The binder covers a patch on an SRPBCC domain-containing protein from Bacteroidota, where a strand near the N-terminus lies beside the C-terminal helix. It is a 126-residue nanobody, numbered sequentially along its chain rather than by an antibody scheme.

Target: MKKRPAKERVMMEFYLNSSPNALYDLLSTPSGFSEWYCQDVDVRGDQYTFIWDGEREATTMIGRKLGEVIRFRRNDDDDPEAFFEFRVRIDAMTNEVCLVVTDHAWPDEVEETRNLWTSQIETLSRVLGA

Starting binder: QVQLVESGGGLVQPGGSLRLSCAASGSISGLTMMGWYRQAPGKQRELVAHIIGGNLRIYADSVKGRFTISRDNAKNTVYLQMNSLKPEDTAVYYCNEQPFVTNPRGRLYLSKYQSWGQGTQVTVSS

Predicted starting complex, target first:
Amino acid sequence: MKKRPAKERVMMEFYLNSSPNALYDLLSTPSGFSEWYCQDVDVRGDQYTFIWDGEREATTMIGRKLGEVIRFRRNDDDDPEAFFEFRVRIDAMTNEVCLVVTDHAWPDEVEETRNLWTSQIETLSRVLGA
Amino acid sequence: QVQLVESGGGLVQPGGSLRLSCAASGSISGLTMMGWYRQAPGKQRELVAHIIGGNLRIYADSVKGRFTISRDNAKNTVYLQMNSLKPEDTAVYYCNEQPFVTNPRGRLYLSKYQSWGQGTQVTVSS
């Protein structure tokens, strides 16, 4: 029997005023991430280390499709199915640019995870709309 | 302390439109999430739409393509444009505000404290 339930997938849809290309660039480049997500990014191959004052988040970029999606796995995550992902799409009904953020969180951390991404994506939205 | 006042509700025929307004009184100097919830008789209150800061928007699936949330920062007012209204949209619509706060590590998160308006009735019926 499993001793701990698996992480839950957390999926959030955000509508923004942006071109798809401008949005994807901020979601996929070291200089882009430094505008909204972190203070600095150290990139070596597929290893992305996001840096804040006194903190580091080591990740592996495990997949991407240029202009559309980029996916990361946190290196110290003990759930082998866990990742976080940014996907850019055009909403078919509204013709607006939509950012889909997918993450994984323990059940008791889902609300906190949604709140943290909401604040981060609001920062991204400011960078895009300034 | 933020006070929220909704207006613009009323009776409308199916297929019609209404525009709700939510005026916030007091100083909103920080980042906040504002939006609309609705509650029909005998049902739980459900999210309709959020706007965060000036332009980041989130919609419930049931209203996508029909409703548009927007904000006039100069007036501290949030709007909900409701088009193609259906009888199922009949509810009391509540404005909501939930500020962001900084945790000790300098990151923003949503406060557990939030403010609610008194609600405005929207009735979609022939």
């Amino acid at each position: 029997m499993k001793k701990r339930p698996a992480k839950e997938r957390v999926m959030m849809e955000f509508y923004l005023n942006s071109s798809p290309n401008a949005l994807y660039d901020l979601l996929s480049t070291p200089s882009g991430f430094s505008e909204w997500y972190c203070q600095d990014v150290d990139v070596r191959g597929d290893q992305y280390t996001f840096i804040w004052d006194g903190e580091r988040e080591a990740t592996t970029m495990i997949g991407r499709k240029l202009g559309e999606v980029i996916r990361f796995r946190r290196n110290d995550d003990d759930d082998p199915e866990a990742f976080f992902e940014f996907r850019v799409r055009i909403d078919a009904m509204t013709n607006e640019v939509c950012l889909v953020v997918t993450d994984h969180a323990w059940p008791d951390e889902v609300e906190e995870t949604r709140n943290l991404w909401t604040s981060q994506i609001e920062t991204l939205s400011r960078v895009l709309g300034a | 302390q933020v006070q929220l006042v909704e207006s613009g509700g009323g009776l409308v025929q199916p297929g019609g439109s209404l525009r709700l307004s939510c005026a916030a009184s007091g100083s909103i100097s920080g980042l906040t999430m504002m939006g609309w919830y609705r509650q029909a008789p005998g049902k739980q209150r459900e999210l309709v739409a959020h706007i965060i800061g000036g332009n980041l928007r989130i919609y419930a699936d049931s209203v996508k393509g029909r409703f548009t949330i927007s904000r006039d920062n100069a007036k501290n007012t949030v709007y909900l444009q409701m088009n193609s209204l259906k009888p199922e949209d009949t509810a009391v619509y509540y404005c909501n505000e939930q500020p962001f706060v900084t945790n000790p590590r300098g990151r923003l998160y949503l406060s557990k404290y939030q403010s609610w308006g008194q609600g405005t009735q929207v009735t979609v019926s022939s």

In the starting design, CDR2 meets the target strand around F14 and Y15, while CDR3 lies along the helix near N115 and S119. All structures and outcomes here are computed, with no affinity measured. Each trial mutates the incumbent, the best binder so far, and is compared with it.

## Trial 1

The predicted interaction between the target and the Y59T + R107F + L110S variant suffers. In the incumbent, Y59 in CDR2 rests against target Y15, while in CDR3 L110 meets target N115 and R107 grazes target W52 and Q120. The variant has no reliable pose. Threonine and serine may leave gaps, but the mutations cannot be judged separately.

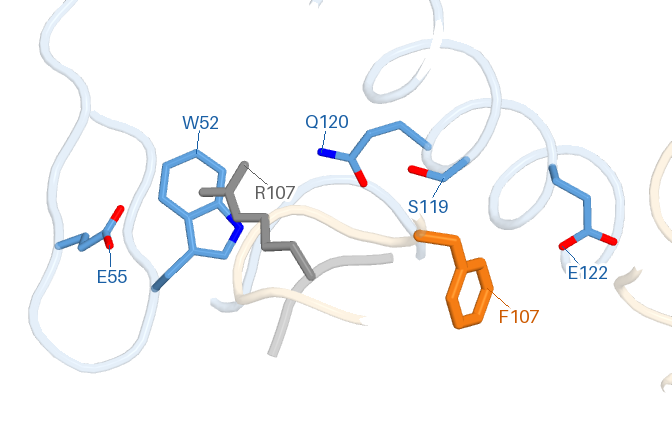
R107F overlaid on the earlier pose near target W52, E55 and Q120, with the old side chain gray, the new one orange and target residues blue. Throughout, dashed lines are the polar contacts of just the one model drawn; the text follows the consensus of the predictions, so the two can differ.

## Trial 2

The P99E variant is predicted to be a weaker binder than the incumbent. P99 in CDR3 has no lasting target contact, yet glutamate leaves the docking uncertain. Contacts do not explain this; proline's rigid ring may help shape the loop.

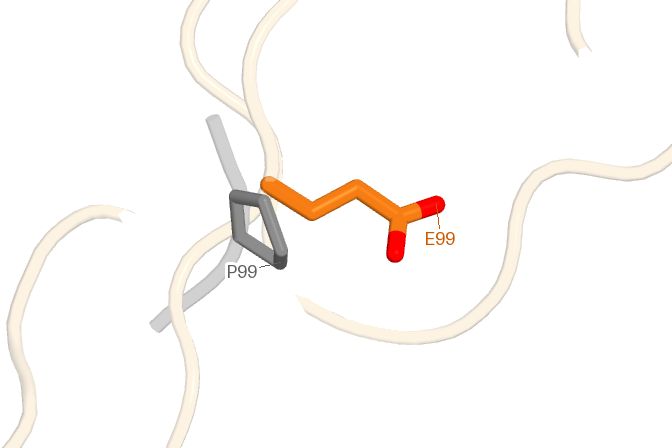
P99E, with no target residue close enough to draw.

## Trial 3

Once L56F + F100L + L110Y is in the sequence, predicted affinity is much lower. L56 in CDR2 sits between strand and helix, against target F14, L16, I121 and E122. In CDR3, F100 touches target S119 and L110 touches N115. No dependable pose emerges. Phenylalanine may crowd the space around position 56, though either CDR3 mutation could contribute.

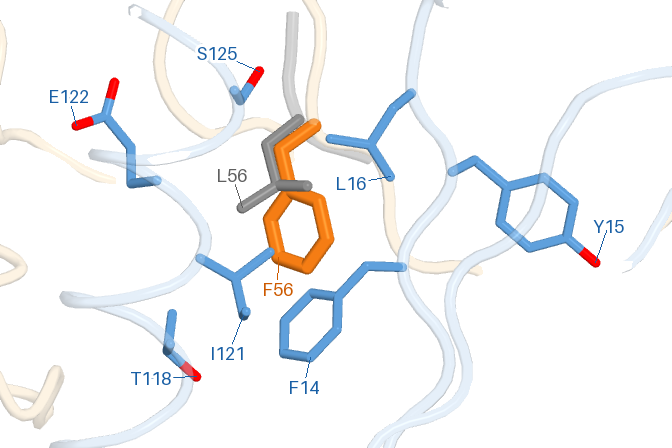
L56F overlaid on the earlier pose among target F14, L16, I121 and E122.

## Trial 4

With L56H + R57Y + R105K installed, the binder is modelled as far inferior. R57 in CDR2 lies against target Y15, pairs backbones with it, hydrogen-bonds to N17 and forms a salt bridge with E96. R105 in CDR3 forms another with target E55. The variant cannot be placed with confidence. Lysine keeps its position positive, but tyrosine removes a charge and histidine brings a polar ring into a largely nonpolar site.

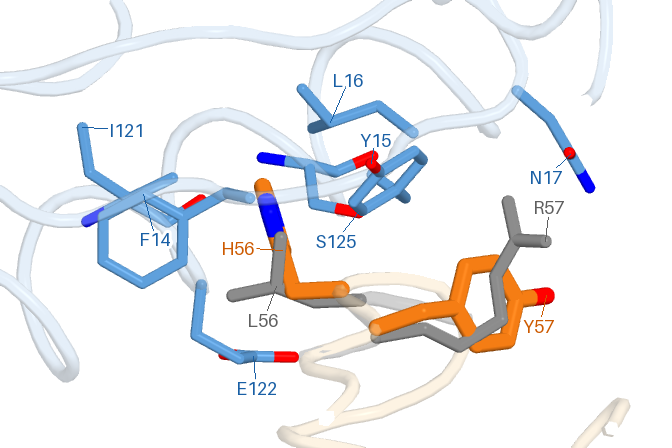
L56H and R57Y overlaid on the earlier pose near target F14, Y15, L16 and N17.

## Trial 5

Once L31D + L56P + R105L is adopted, the binder is expected to bind much more loosely. L31 in CDR1 leans on target E122, so aspartate could face a like charge. Proline shortens the reach of position 56 and constrains its backbone, and leucine at 105 cannot pair with target E55. With no trustworthy pose, these remain possible causes.

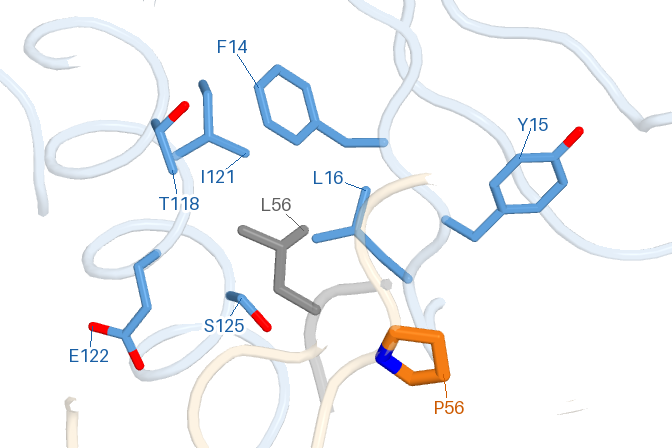
L56P overlaid on the earlier pose near target F14, L16, I121 and E122.

## Trial 6

The predicted interaction between the target and the Y109V variant benefits greatly. Y109 in CDR3 has no persistent target contact, whereas valine settles against L116 on the target helix. A compact nonpolar side chain seems to suit this leucine surface better than a long aromatic one. The variant becomes the incumbent.

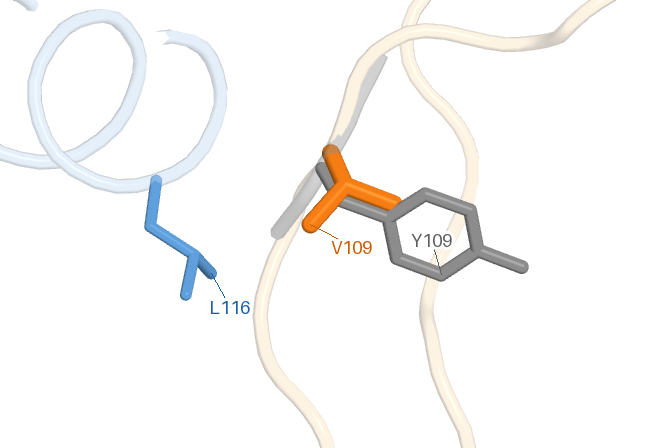
Y109V beside target L116.

## Trial 7

The G54D variant is computed to be about the same as the incumbent in binding. Neither residue at this CDR2 position holds a target contact. Elsewhere, binder N55 loses a hydrogen bond to target N17, R107 leaves target W52, and V109 leaves target L116. The contacts do not explain why these losses cost so little. The incumbent stays.

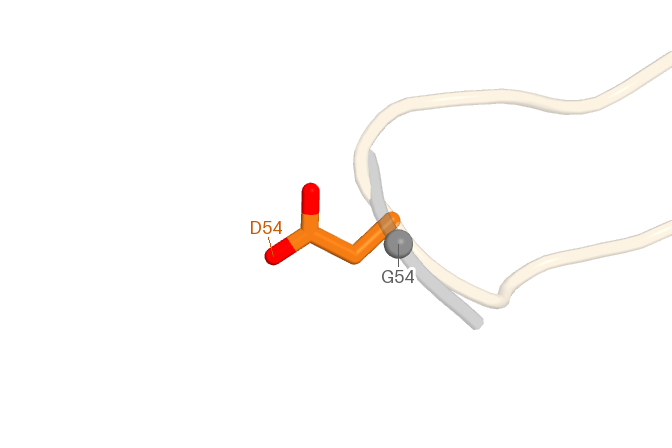
G54D, with no target residue within drawing range.

## Trial 8

Once S29G + V101I + L108R is in the sequence, predicted affinity is essentially unchanged. Positions 29 in CDR1 and 101 in CDR3 stay clear of the target. In CDR3, R108 keeps leucine's backbone hydrogen bond to target S119, and adds hydrogen bonds to S119 and T123 and a salt bridge with E122. However, it approaches the positive target R126, and binder R107 and V109 lose touch with target W52 and L116. Gains and losses may cancel, and the mutations are not kept.

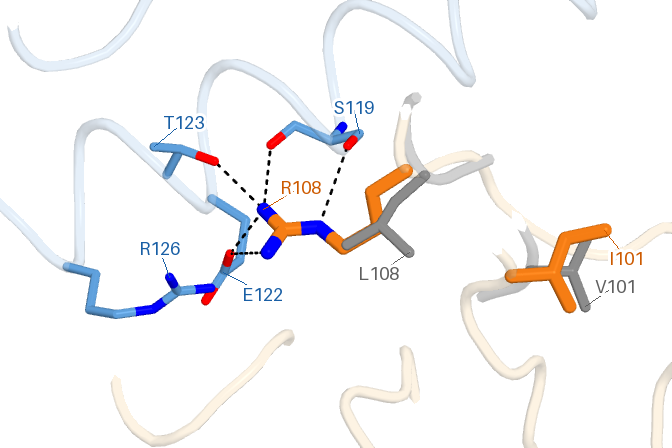
L108R and V101I, shown with target S119, E122, T123 and R126.

## Trial 9

With N103D + L108R + Y113E installed, the binder is modelled as superior. All three lie in CDR3. R108 again holds target S119 through its backbone and pairs with E122, still near R126. D103 gives up asparagine's faint contact with target L116, and position 113 stays off the interface. Binder L110 gains target T118, while the N55 and R107 contacts with target N17 and W52 lapse.

Unlike in trial 8, V109 keeps its contact, which may let the new salt bridge pay off, but no mutation can be credited alone. All three are carried forward.

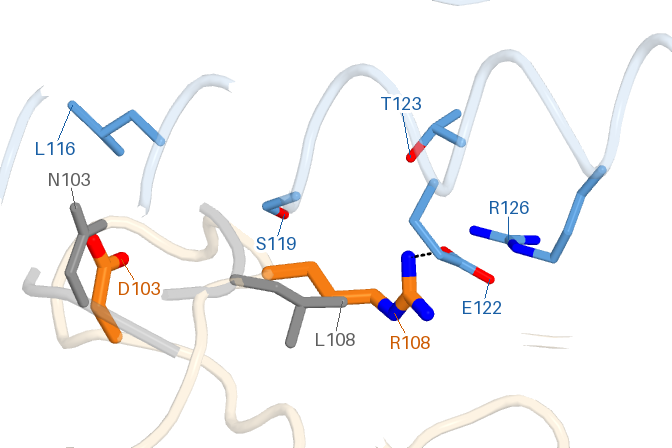
L108R and N103D, shown with target L116, S119, E122, T123 and R126.

## Trial 10

Once G30D + L56D + F100Y is adopted, the binder is expected to bind far more loosely. In the incumbent, G30 in CDR1 is away from the target, F100 touches target S119 and E122, and L56 now also reaches target S125. The variant finds no convincing pose. Aspartate at 56 is the likeliest cause, since it would bury a charge among nonpolar residues next to target E122.

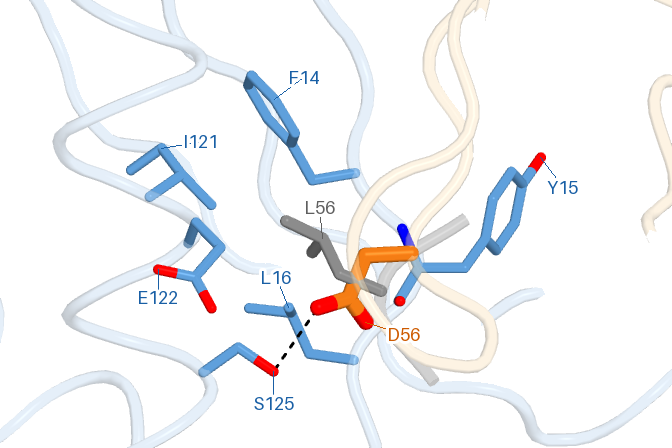
L56D near target F14, L16, I121, E122 and S125.

## Trial 11

The predicted interaction between the target and the L56N + Y59F + L110I variant suffers badly. Phenylalanine retains the ring that meets target Y15, and isoleucine keeps position 110, beside target N115 and T118, nonpolar. Asparagine is the sharpest chemical change, close to leucine in size but polar. It may be responsible, although the docking is too uncertain to show new contacts.

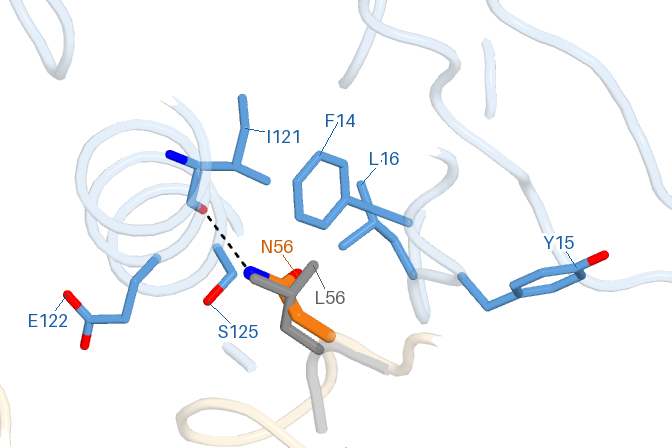
L56N near target F14, L16, I121, E122 and S125.

## Trial 12

The S29G + G54D + Q98L variant is predicted to be a stronger binder than the incumbent. None of these positions, one in each CDR, steadily touches the target before or after. Binder R108 gains hydrogen bonds to target S119 and T123, while L110 loses T118, suggesting a shift in CDR3. S29G and G54D appeared in neutral trials, but on a different incumbent, so Q98L cannot take the credit alone. This variant is the new incumbent.

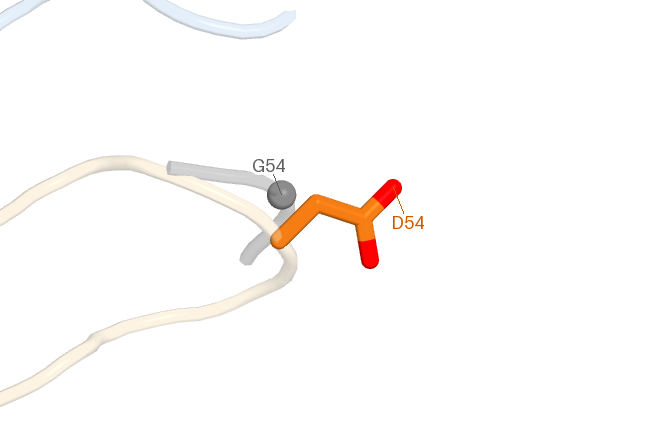
G54D, with no target residue near enough to show.

## Trial 13

Once R105T is in the sequence, predicted affinity is lower. R105 forms a salt bridge with target E55, and the short, neutral threonine makes no stable contact in its place. The lost charge pair probably accounts for the decline.

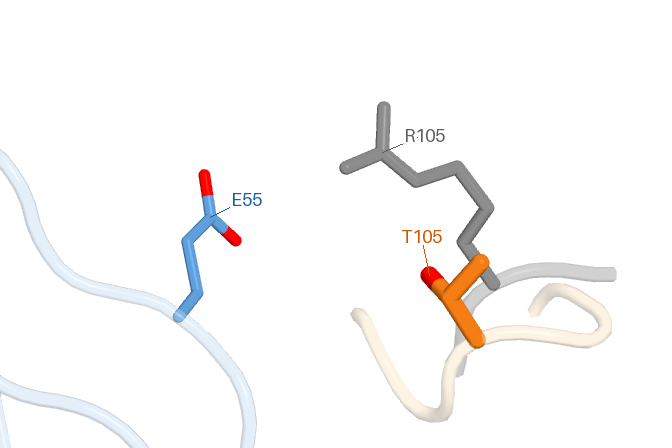
R105T, shown with target E55.

## Trial 14

With L56I installed, the binder is modelled as far inferior. Isoleucine touches the same target residues as leucine: F14, L16, I121, E122 and S125. Yet binder R108 loses the hydrogen bonds to target S119 that it had gained. Branching nearer the backbone may alter how the binder sits. Together with the other substitutions here, this suggests that the site needs leucine's shape as well as its hydrophobicity.

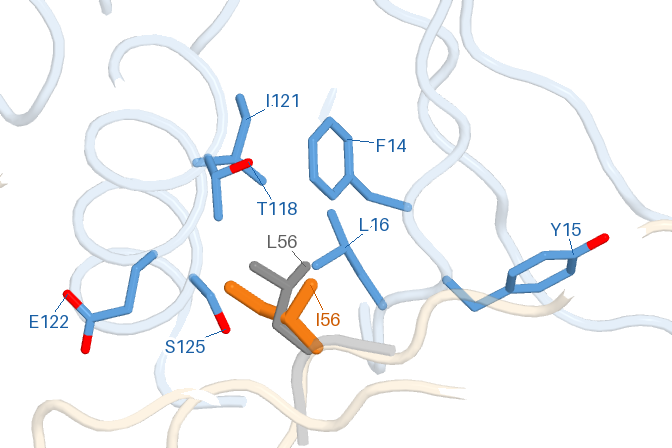
L56I among target F14, L16, I121, E122 and S125.

## Trial 15

Once R57G is adopted, the binder is expected to bind much more loosely. Glycine removes the side chain that lies along target Y15 and reaches N17 and E96, and no credible pose remains. Its flexibility may also loosen the backbone pairing with Y15.

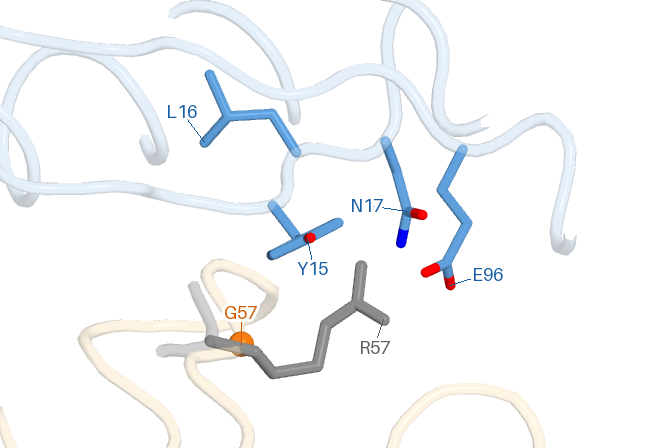
R57G near target Y15, L16, N17 and E96.

## What the predictions favor

The best design comes from trial 12 and carries S29G + G54D + Q98L + N103D + L108R + Y109V + Y113E. It has a confidently modelled interface and is predicted to bind far better than the start.

Final binder: QVQLVESGGGLVQPGGSLRLSCAASGSIGGLTMMGWYRQAPGKQRELVAHIIGDNLRIYADSVKGRFTISRDNAKNTVYLQMNSLKPEDTAVYYCNELPFVTDPRGRRVLSKEQSWGQGTQVTVSS

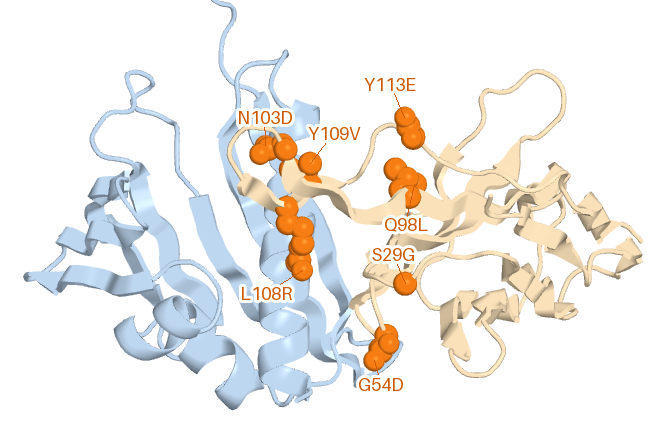
The whole final complex, target pale blue and binder pale orange, with side chains that differ from the start as orange spheres.

The predictions favor a CDR2 anchor, with leucine at 56 between target F14, L16 and I121, and arginine at 57 pairing backbones with target Y15 and reaching E96. Binder I58 and Y59 flank it against target F14 and Y15.

In CDR3, they favor a compact nonpolar valine at 109 against target L116, arginine at 105 for target E55, and proline at 99, perhaps for loop shape. Arginine at 108 suits target S119, E122 and T123, though it improves the prediction only alongside certain other mutations. Binder R107 and K64 also pair with target E112 and E13, but neither is tested alone.

The changes to avoid are replacing L56, even with isoleucine, stripping the arginine side chains from 57 or 105, and putting glutamate at 99. Added contacts appear to help most when the existing ones stay in place.